# Nanobody mutations against KdpE

The target was the bacterial KDP operon transcriptional regulatory protein KdpE.

Target sequence: MSNDSKILIIEDEAPIRRFLDILTTGHGYQVKTVETAQEGLKQITTWNPHLLLLDLGLPDADGLDFTKELRLWTEIPIIVISARDKEADKVLALDAGANDYLTKPFGSEELLARIRVALRMNATMSAEDVIQYQFGDVILNVAMQTVTRFDESIKLTPKEYKILTLLAKNMGKVLTHKQILKEVWGGNYTEHAHYVRIHIAQLRHKIEASPAQPQYIITENGVGYRLINDD

Starting nanobody, numbered sequentially along the chain: EVQLVESGGGLVQPGGSLRLSCAASDYTVSIGGTGWYRQAPGKGREFVAAIYGIGITTYADSVKGRFTISRDNSKNTVYLQMNSLRAEDTAVYYCAAFRRGRGIGFYWGQGTQVTVSS

The predicted pose of the binder on its target:
Amino acid sequence: MSNDSKILIIEDEAPIRRFLDILTTGHGYQVKTVETAQEGLKQITTWNPHLLLLDLGLPDADGLDFTKELRLWTEIPIIVISARDKEADKVLALDAGANDYLTKPFGSEELLARIRVALRMNATMSAEDVIQYQFGDVILNVAMQTVTRFDESIKLTPKEYKILTLLAKNMGKVLTHKQILKEVWGGNYTEHAHYVRIHIAQLRHKIEASPAQPQYIITENGVGYRLINDD
Amino acid sequence: EVQLVESGGGLVQPGGSLRLSCAASDYTVSIGGTGWYRQAPGKGREFVAAIYGIGITTYADSVKGRFTISRDNSKNTVYLQMNSLRAEDTAVYYCAAFRRGRGIGFYWGQGTQVTVSS
Repeated sequence: MSNDSKILIIEDEAPIRRFLDILTTGHGYQVKTVETAQEGLKQITTWNPHLLLLDLGLPDADGLDFTKELRLWTEIPIIVISARDKEADKVLALDAGANDYLTKPFGSEELLARIRVALRMNATMSAEDVIQYQFGDVILNVAMQTVTRFDESIKLTPKEYKILTLLAKNMGKVLTHKQILKEVWGGNYTEHAHYVRIHIAQLRHKIEASPAQPQYIITENGVGYRLINDD
Repeated sequence: EVQLVESGGGLVQPGGSLRLSCAASDYTVSIGGTGWYRQAPGKGREFVAAIYGIGITTYADSVKGRFTISRDNSKNTVYLQMNSLRAEDTAVYYCAAFRRGRGIGFYWGQGTQVTVSS
């Protein structure tokens, strides 16, 4: 099975960039490469990679300062790849916020192992840190607070958005009417199950191809609702 | 509480210019990353420009060369100078500040309408 993890490679030397791209793509990762800190920042904020492979020798910024900048606002794993092999250089990179340091030249198996470790640590991240959910042709972007279907924006009310986000964070799990009321309306509303039914009906009209035969937002009769992926 | 207040939107003819402002409170624009996103009717929210604590700026390809992001640290304000405006620049423009977390998150302003029409 192909790997859904997204790796951004920031490296200005073409032979190394090509090698890293081929190696990681060949092992099933989704990969983008850029040559500068500037393009790296753009891709981090627009593509949302799960891992960065970062060469410190960037043409437009000090790589350590770039690493420190990223750590002001993100915890995406960073593996630094560098020709600098002194203990002090490794410590500086780690203190700047890198997760790991790999000295050139490096073996393919060593890099792949460090990638797996870094991604495994990221996989323990809570549902609150997930920035995007997809089910069928619907994309819920939690970071941007947007919902699209077939690249078209879908306007949700605040309650509809909260319900959809709650269901997505609990994908496949049945949430009871009381659980939904508590999380979306607060504890004082747990006796008002019809509020949930009304909002689910409105949500289905906005995101289901056939609201009467929903594919994603499933009623569990007498209990509540769940969101499923149609795979 | 982080608050972002946009201003400077309006109606402008093609080829004209506008300057958007985003005044921040409880968020220091000289340290954190701040930027602009836009949403045209029926479209998703799309990246326009950002400025980072280390002074690097980034731009969407569609606006590069026409738009300039800047900041005034003494006023804690981020600006978007929009030149050579086109009809496709019509959108609600949102100020965004990067929210620290395990993923990429944002604090959002309320938005300001920009309309480019002859």

All structures and binding outcomes described here were computed, and none was measured in an experiment.

1. Y52F in CDR2 ranked lower than the starting design, which remained the reference, meaning the best design so far. The tyrosine had rested against target L41, T45, E69 and W73, whereas the mutant could not be placed reliably on the target. Phenylalanine lacks only the hydroxyl, suggesting that this group helped to position the ring.

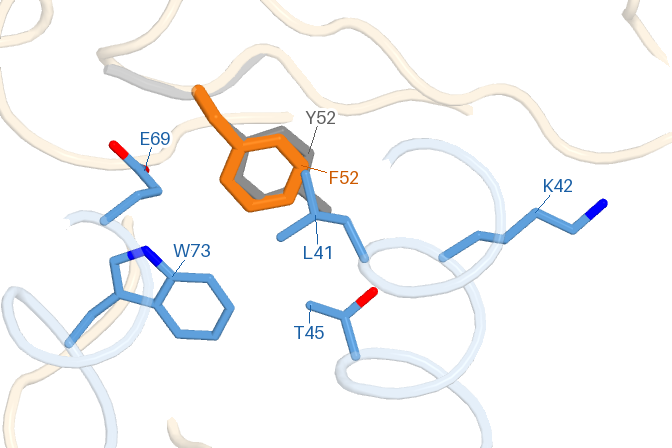
Y52F laid onto the reference pose, with the old side chain in gray, the new one in orange and target L41, K42, T45, E69 and W73 in blue. Only one of the repeated predictions is pictured each time, with dashes for its possible hydrogen bonds; only those that persist from model to model count as bonds in the text.

2. I104V in CDR3 increased predicted affinity and became the reference. Isoleucine had contacted target W73 and I76; valine lay against I44, T45 and W73, with a backbone hydrogen bond to N48. Further hydrogen bonds joined binder Y37 to the target T45 backbone, the binder R102 backbone to that of target I76, and the binder G103 backbone to target T74. The shorter side chain probably let the loop settle closer.

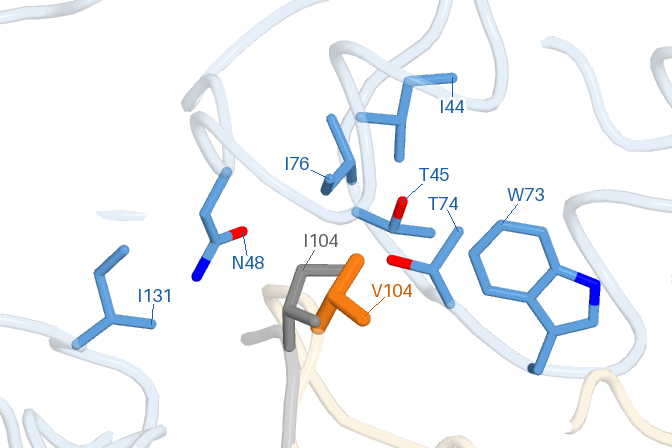
I104V with target I44, T45, N48, W73, T74 and I76.

3. F98Y in CDR3 was predicted to be harmful and was dropped. Either ring contacted target T45 and W73, but the mutant lost a salt bridge between binder R102 and target D129. A hydroxyl may be poorly accommodated in this largely nonpolar contact, although the local packing did not explain the loss further along the loop.

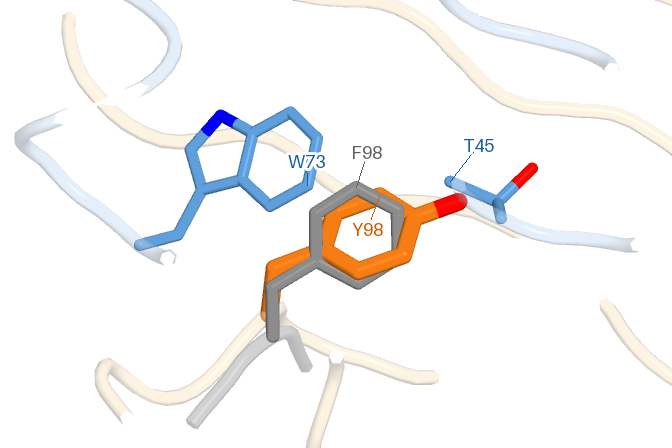
F98Y beside target T45 and W73.

4. R100I in CDR3 ranked far lower than the reference. Arginine had lain against target W73, hydrogen-bonded to the R71 backbone and formed a salt bridge with E75. The mutant had no dependable binding mode. Isoleucine cannot supply those polar interactions, and its branching next to the backbone may also have disfavored the shape of the loop.

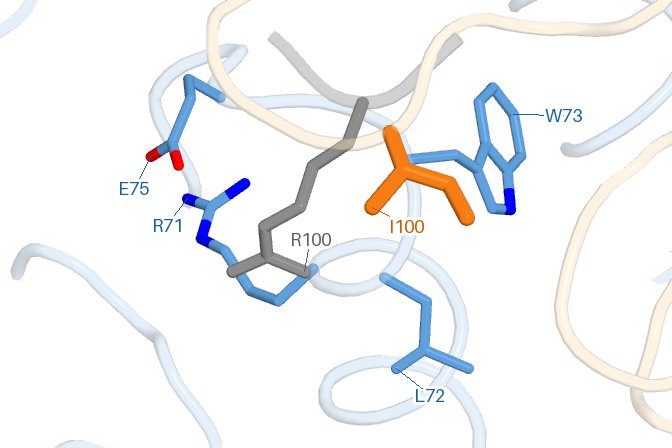
R100I with target R71, L72, W73 and E75.

5. With R102L in CDR3, predicted affinity decreased. Arginine had reached along target N122, M125, S126 and D129, making a hydrogen bond to the N122 backbone and a salt bridge to D129. Leucine kept only the main-chain hydrogen bond with target I76. This mostly polar patch appeared to suit a long, positively charged side chain, and arginine was retained.

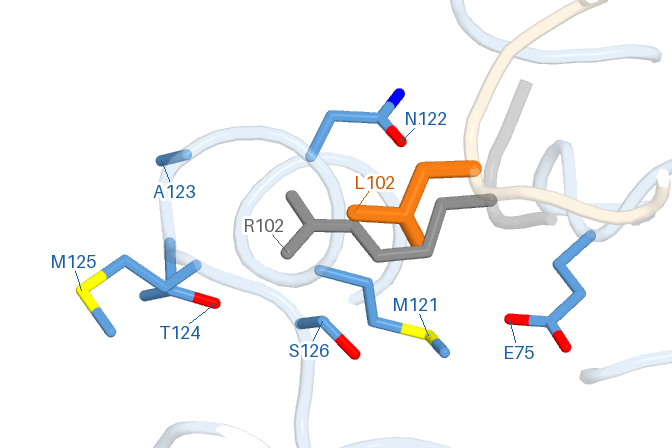
R102L near target E75, N122, M125 and S126.

6. I56E in CDR2 was far inferior by the score. Isoleucine had made close contact with target Q38 and L41, and no convincing complex emerged with glutamate. The likely cost was placing a carboxylate, which prefers water, against a helix surface previously covered by a hydrophobic side chain.

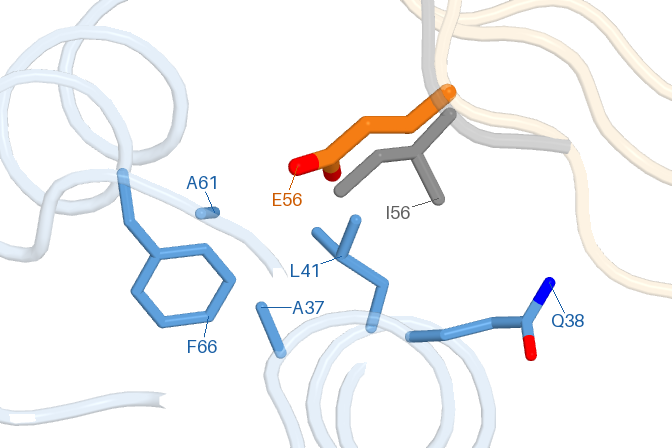
I56E laid onto the reference pose, with target A37, Q38, L41, A61 and F66.

7. R100P ranked higher and joined I104V in the reference. Proline only grazed target L72 and W73, giving up arginine's bonds to R71 and E75, and binder R102 lost its salt bridge to target D129. In exchange, binder G101 gained a main-chain hydrogen bond with target W73, and binder V104 packed against target N48. Proline restricts backbone rotation and may have held CDR3 in a favorable shape. Arginine's polar contacts were evidently replaceable, so their loss alone seemed insufficient to explain R100I.

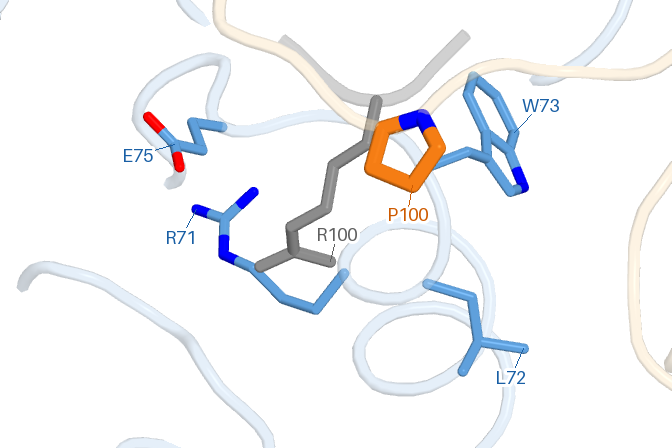
R100P with target R71, L72, W73 and E75.

8. Y52F, made on the updated reference, sharply decreased predicted affinity. Here the tyrosine had hydrogen-bonded to target T45 and the L41 backbone. Phenylalanine still sat against target L41, T45 and W73 but made neither bond, and binder G101 lost its main-chain link to target W73. Together with the first mutant, this suggested that ring packing could not compensate for a missing hydroxyl.

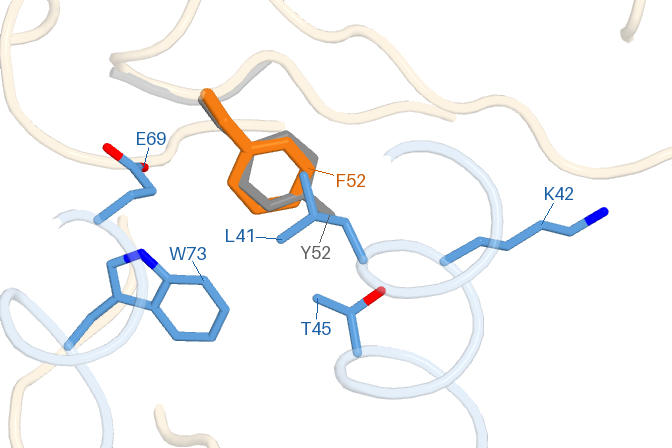
Y52F with target L41, K42, T45, E69 and W73.

9. I54V in CDR2 was predicted to be very harmful. Isoleucine had covered target D65, F66 and E69, while valine retained only the packing and backbone hydrogen bond with E69. The bond between binder G101 and target W73 also disappeared. The same shortening that had helped at binder position 104 apparently left this side chain unable to reach the target's F66 ring.

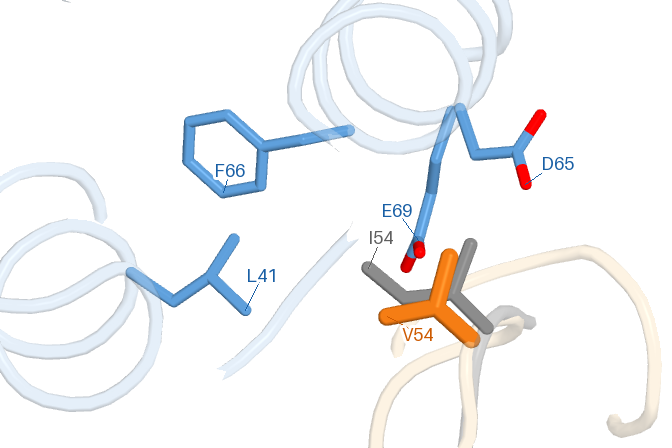
I54V beside target L41, D65, F66 and E69.

10. P100Y ranked far below the reference. Proline had made only glancing contact with target L72 and W73, yet replacing it with a large aromatic residue left the binding geometry uncertain. This was consistent with position 100 mattering more for loop shape than for the surface it covered.

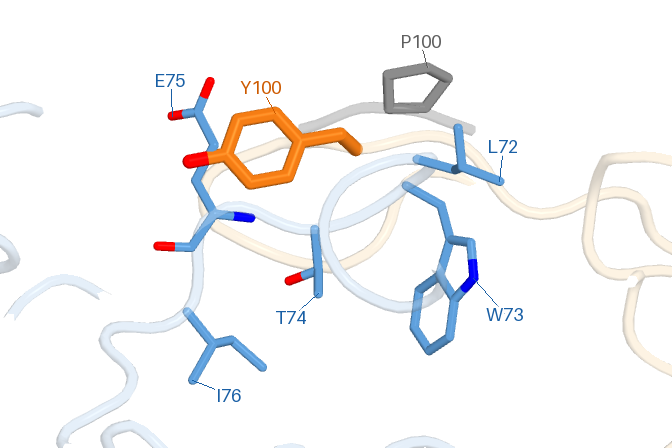
P100Y laid onto the reference pose, with target L72, W73, T74, E75 and I76.

11. G101R in CDR3 caused a large decrease in predicted affinity. Glycine had paired with the backbones of target W73 and E75; arginine kept only the E75 bond. Although binder P100 gained packing against target W73, binder Y52 lost its hydrogen bonds to target L41 and T45, and binder V104 its packing against target N48. Making room for a side chain here seemed to disturb both CDR3 and CDR2.

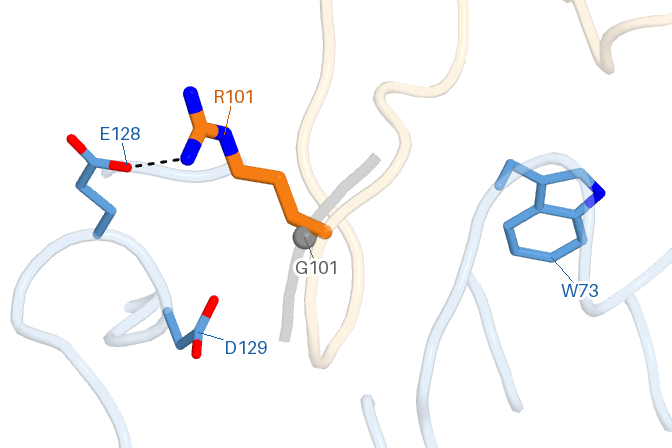
G101R with the old binder laid onto the new pose, showing target W73, E128 and D129.

12. I56P was markedly inferior by the score. Isoleucine had rested on target A37, Q38 and L41, and the mutant yielded no trustworthy placement. Proline has less reach, lacks a backbone NH and constrains the chain, any of which could have upset CDR2. Like I56E, it pointed to a need for an extended nonpolar side chain here.

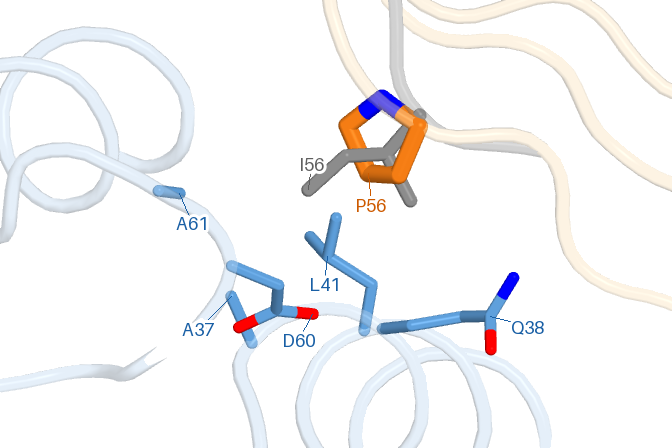
I56P laid onto the reference pose, with target A37, Q38, L41, D60 and A61.

13. F106W in CDR3 was predicted to be harmless, ranking about level with the reference, and was not carried forward. Phenylalanine had just brushed target T45, and the larger indole made fuller contact with it. That added contact brought no evident benefit, suggesting a peripheral position.

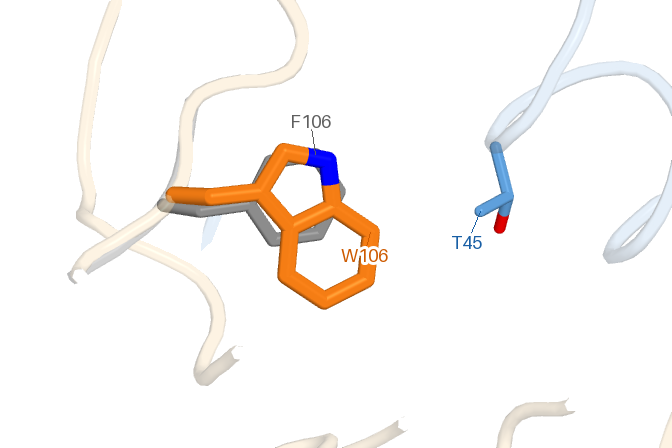
F106W beside target T45.

14. R99N in CDR3 ranked much lower. Arginine had scarcely contacted target W73, yet the mutant could not be positioned with confidence. The interface contacts did not explain this result; an effect on loop conformation or overall charge was possible.

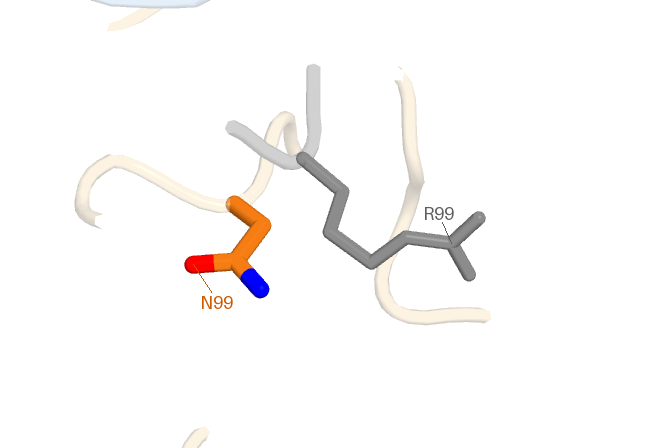
R99N, with no target residue close enough to be drawn.

15. For P100G, predicted affinity decreased greatly. Glycine skimmed target L72, W73 and T74, much as proline had skimmed L72 and W73. However, the hydrogen bonds from binder G101 to target W73 and from binder Y52 to target T45 were lost, as was the packing of binder V104 against target N48. The contacts gained with R100P were thus undone, supporting the inference that proline contributed rigidity and that small size was not enough.

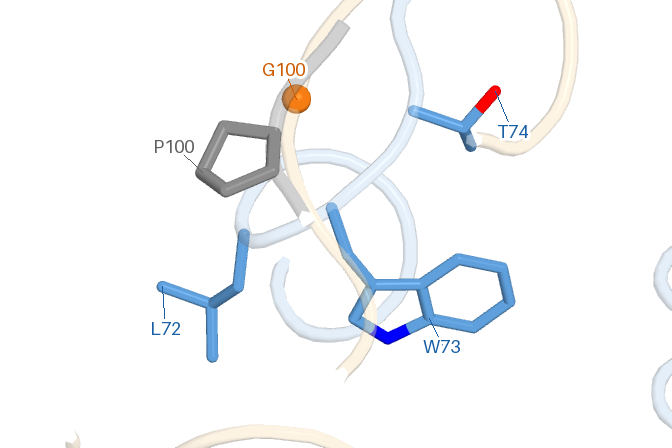
P100G with target L72, W73 and T74.

16. F98L was superior by the score and was added to the reference. Leucine preserved the contacts with target T45 and W73. Binder F47 gained contact with target K42, binder R102 formed a main-chain hydrogen bond with target E75, and binder V104 exchanged packing against target W73 for T45. A smaller hydrophobic residue may have filled the same site while letting its neighbors fit more closely.

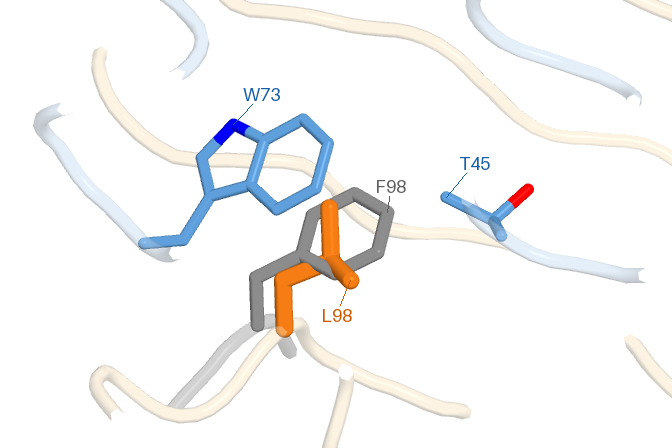
F98L beside target T45 and W73.

17. L98V was predicted to be strongly harmful, so leucine stayed. Leucine had spanned target T45 and W73, whereas the valine mutant gave no well-defined complex. Valine is shorter and branches nearer the backbone, so it probably either fell short of that surface or altered the base of CDR3.

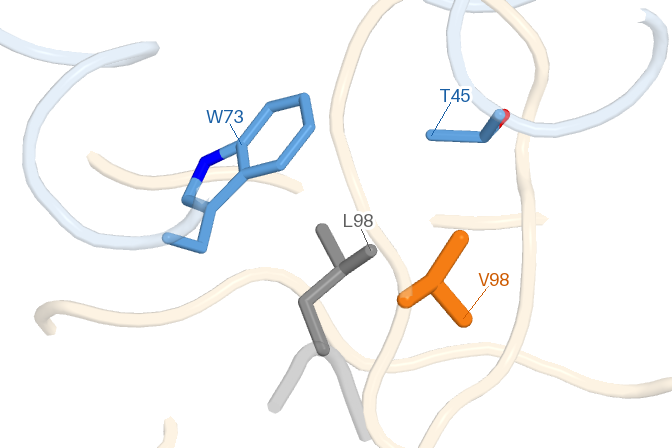
L98V laid onto the reference pose, with target T45 and W73.

The best design overall was mutant 16, carrying F98L/R100P/I104V. It ranked far higher than the starting nanobody, and its interface was predicted with confidence.

Final sequence: EVQLVESGGGLVQPGGSLRLSCAASDYTVSIGGTGWYRQAPGKGREFVAAIYGIGITTYADSVKGRFTISRDNSKNTVYLQMNSLRAEDTAVYYCAALRPGRGVGFYWGQGTQVTVSS

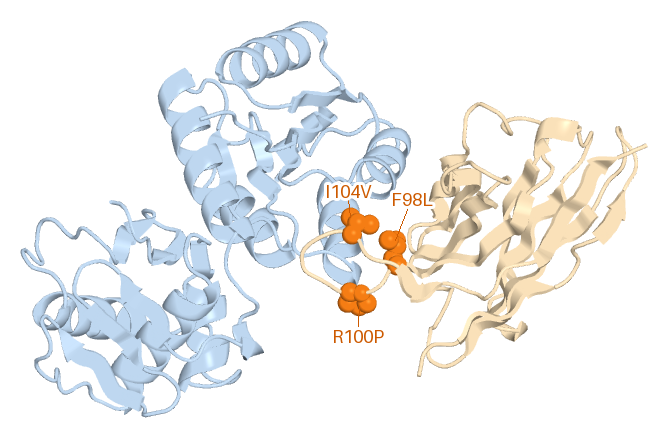
The final complex, with the target in pale blue, the binder in pale orange and the F98L/R100P/I104V side chains as orange spheres.

Against KdpE, the predictions favored a binder whose CDR2 covered the helical surface around target L41, T45, F66, E69 and W73. Binder position 52 preferred tyrosine, offering a ring for packing and a hydroxyl for target T45, while positions 54 and 56 preferred the nonpolar reach of isoleucine. Backbone hydrogen bonds to target Q38, K42 and E69 surrounded this patch, along with framework contacts from binder Y37, F47 and D61, which were not mutated.

In CDR3, the predictions favored a loop shaped to pair its backbone with target W73, E75 and I76. The best combination in the binder was proline at 100, glycine at 101 and arginine at 102, flanked by moderately sized aliphatic residues, leucine at 98 and valine at 104, against target T45 and its neighbors. Arginine at binder position 99 was worth keeping despite little direct contact, and position 106 accepted either phenylalanine or tryptophan.

The binder changes that the predictions disfavored were removing the hydroxyl at 52, shortening 54, putting glutamate or proline at 56, and using tyrosine or valine at 98. Also to be avoided were asparagine at 99, isoleucine, tyrosine or glycine at 100, a bulky arginine at 101, and a nonpolar leucine at 102.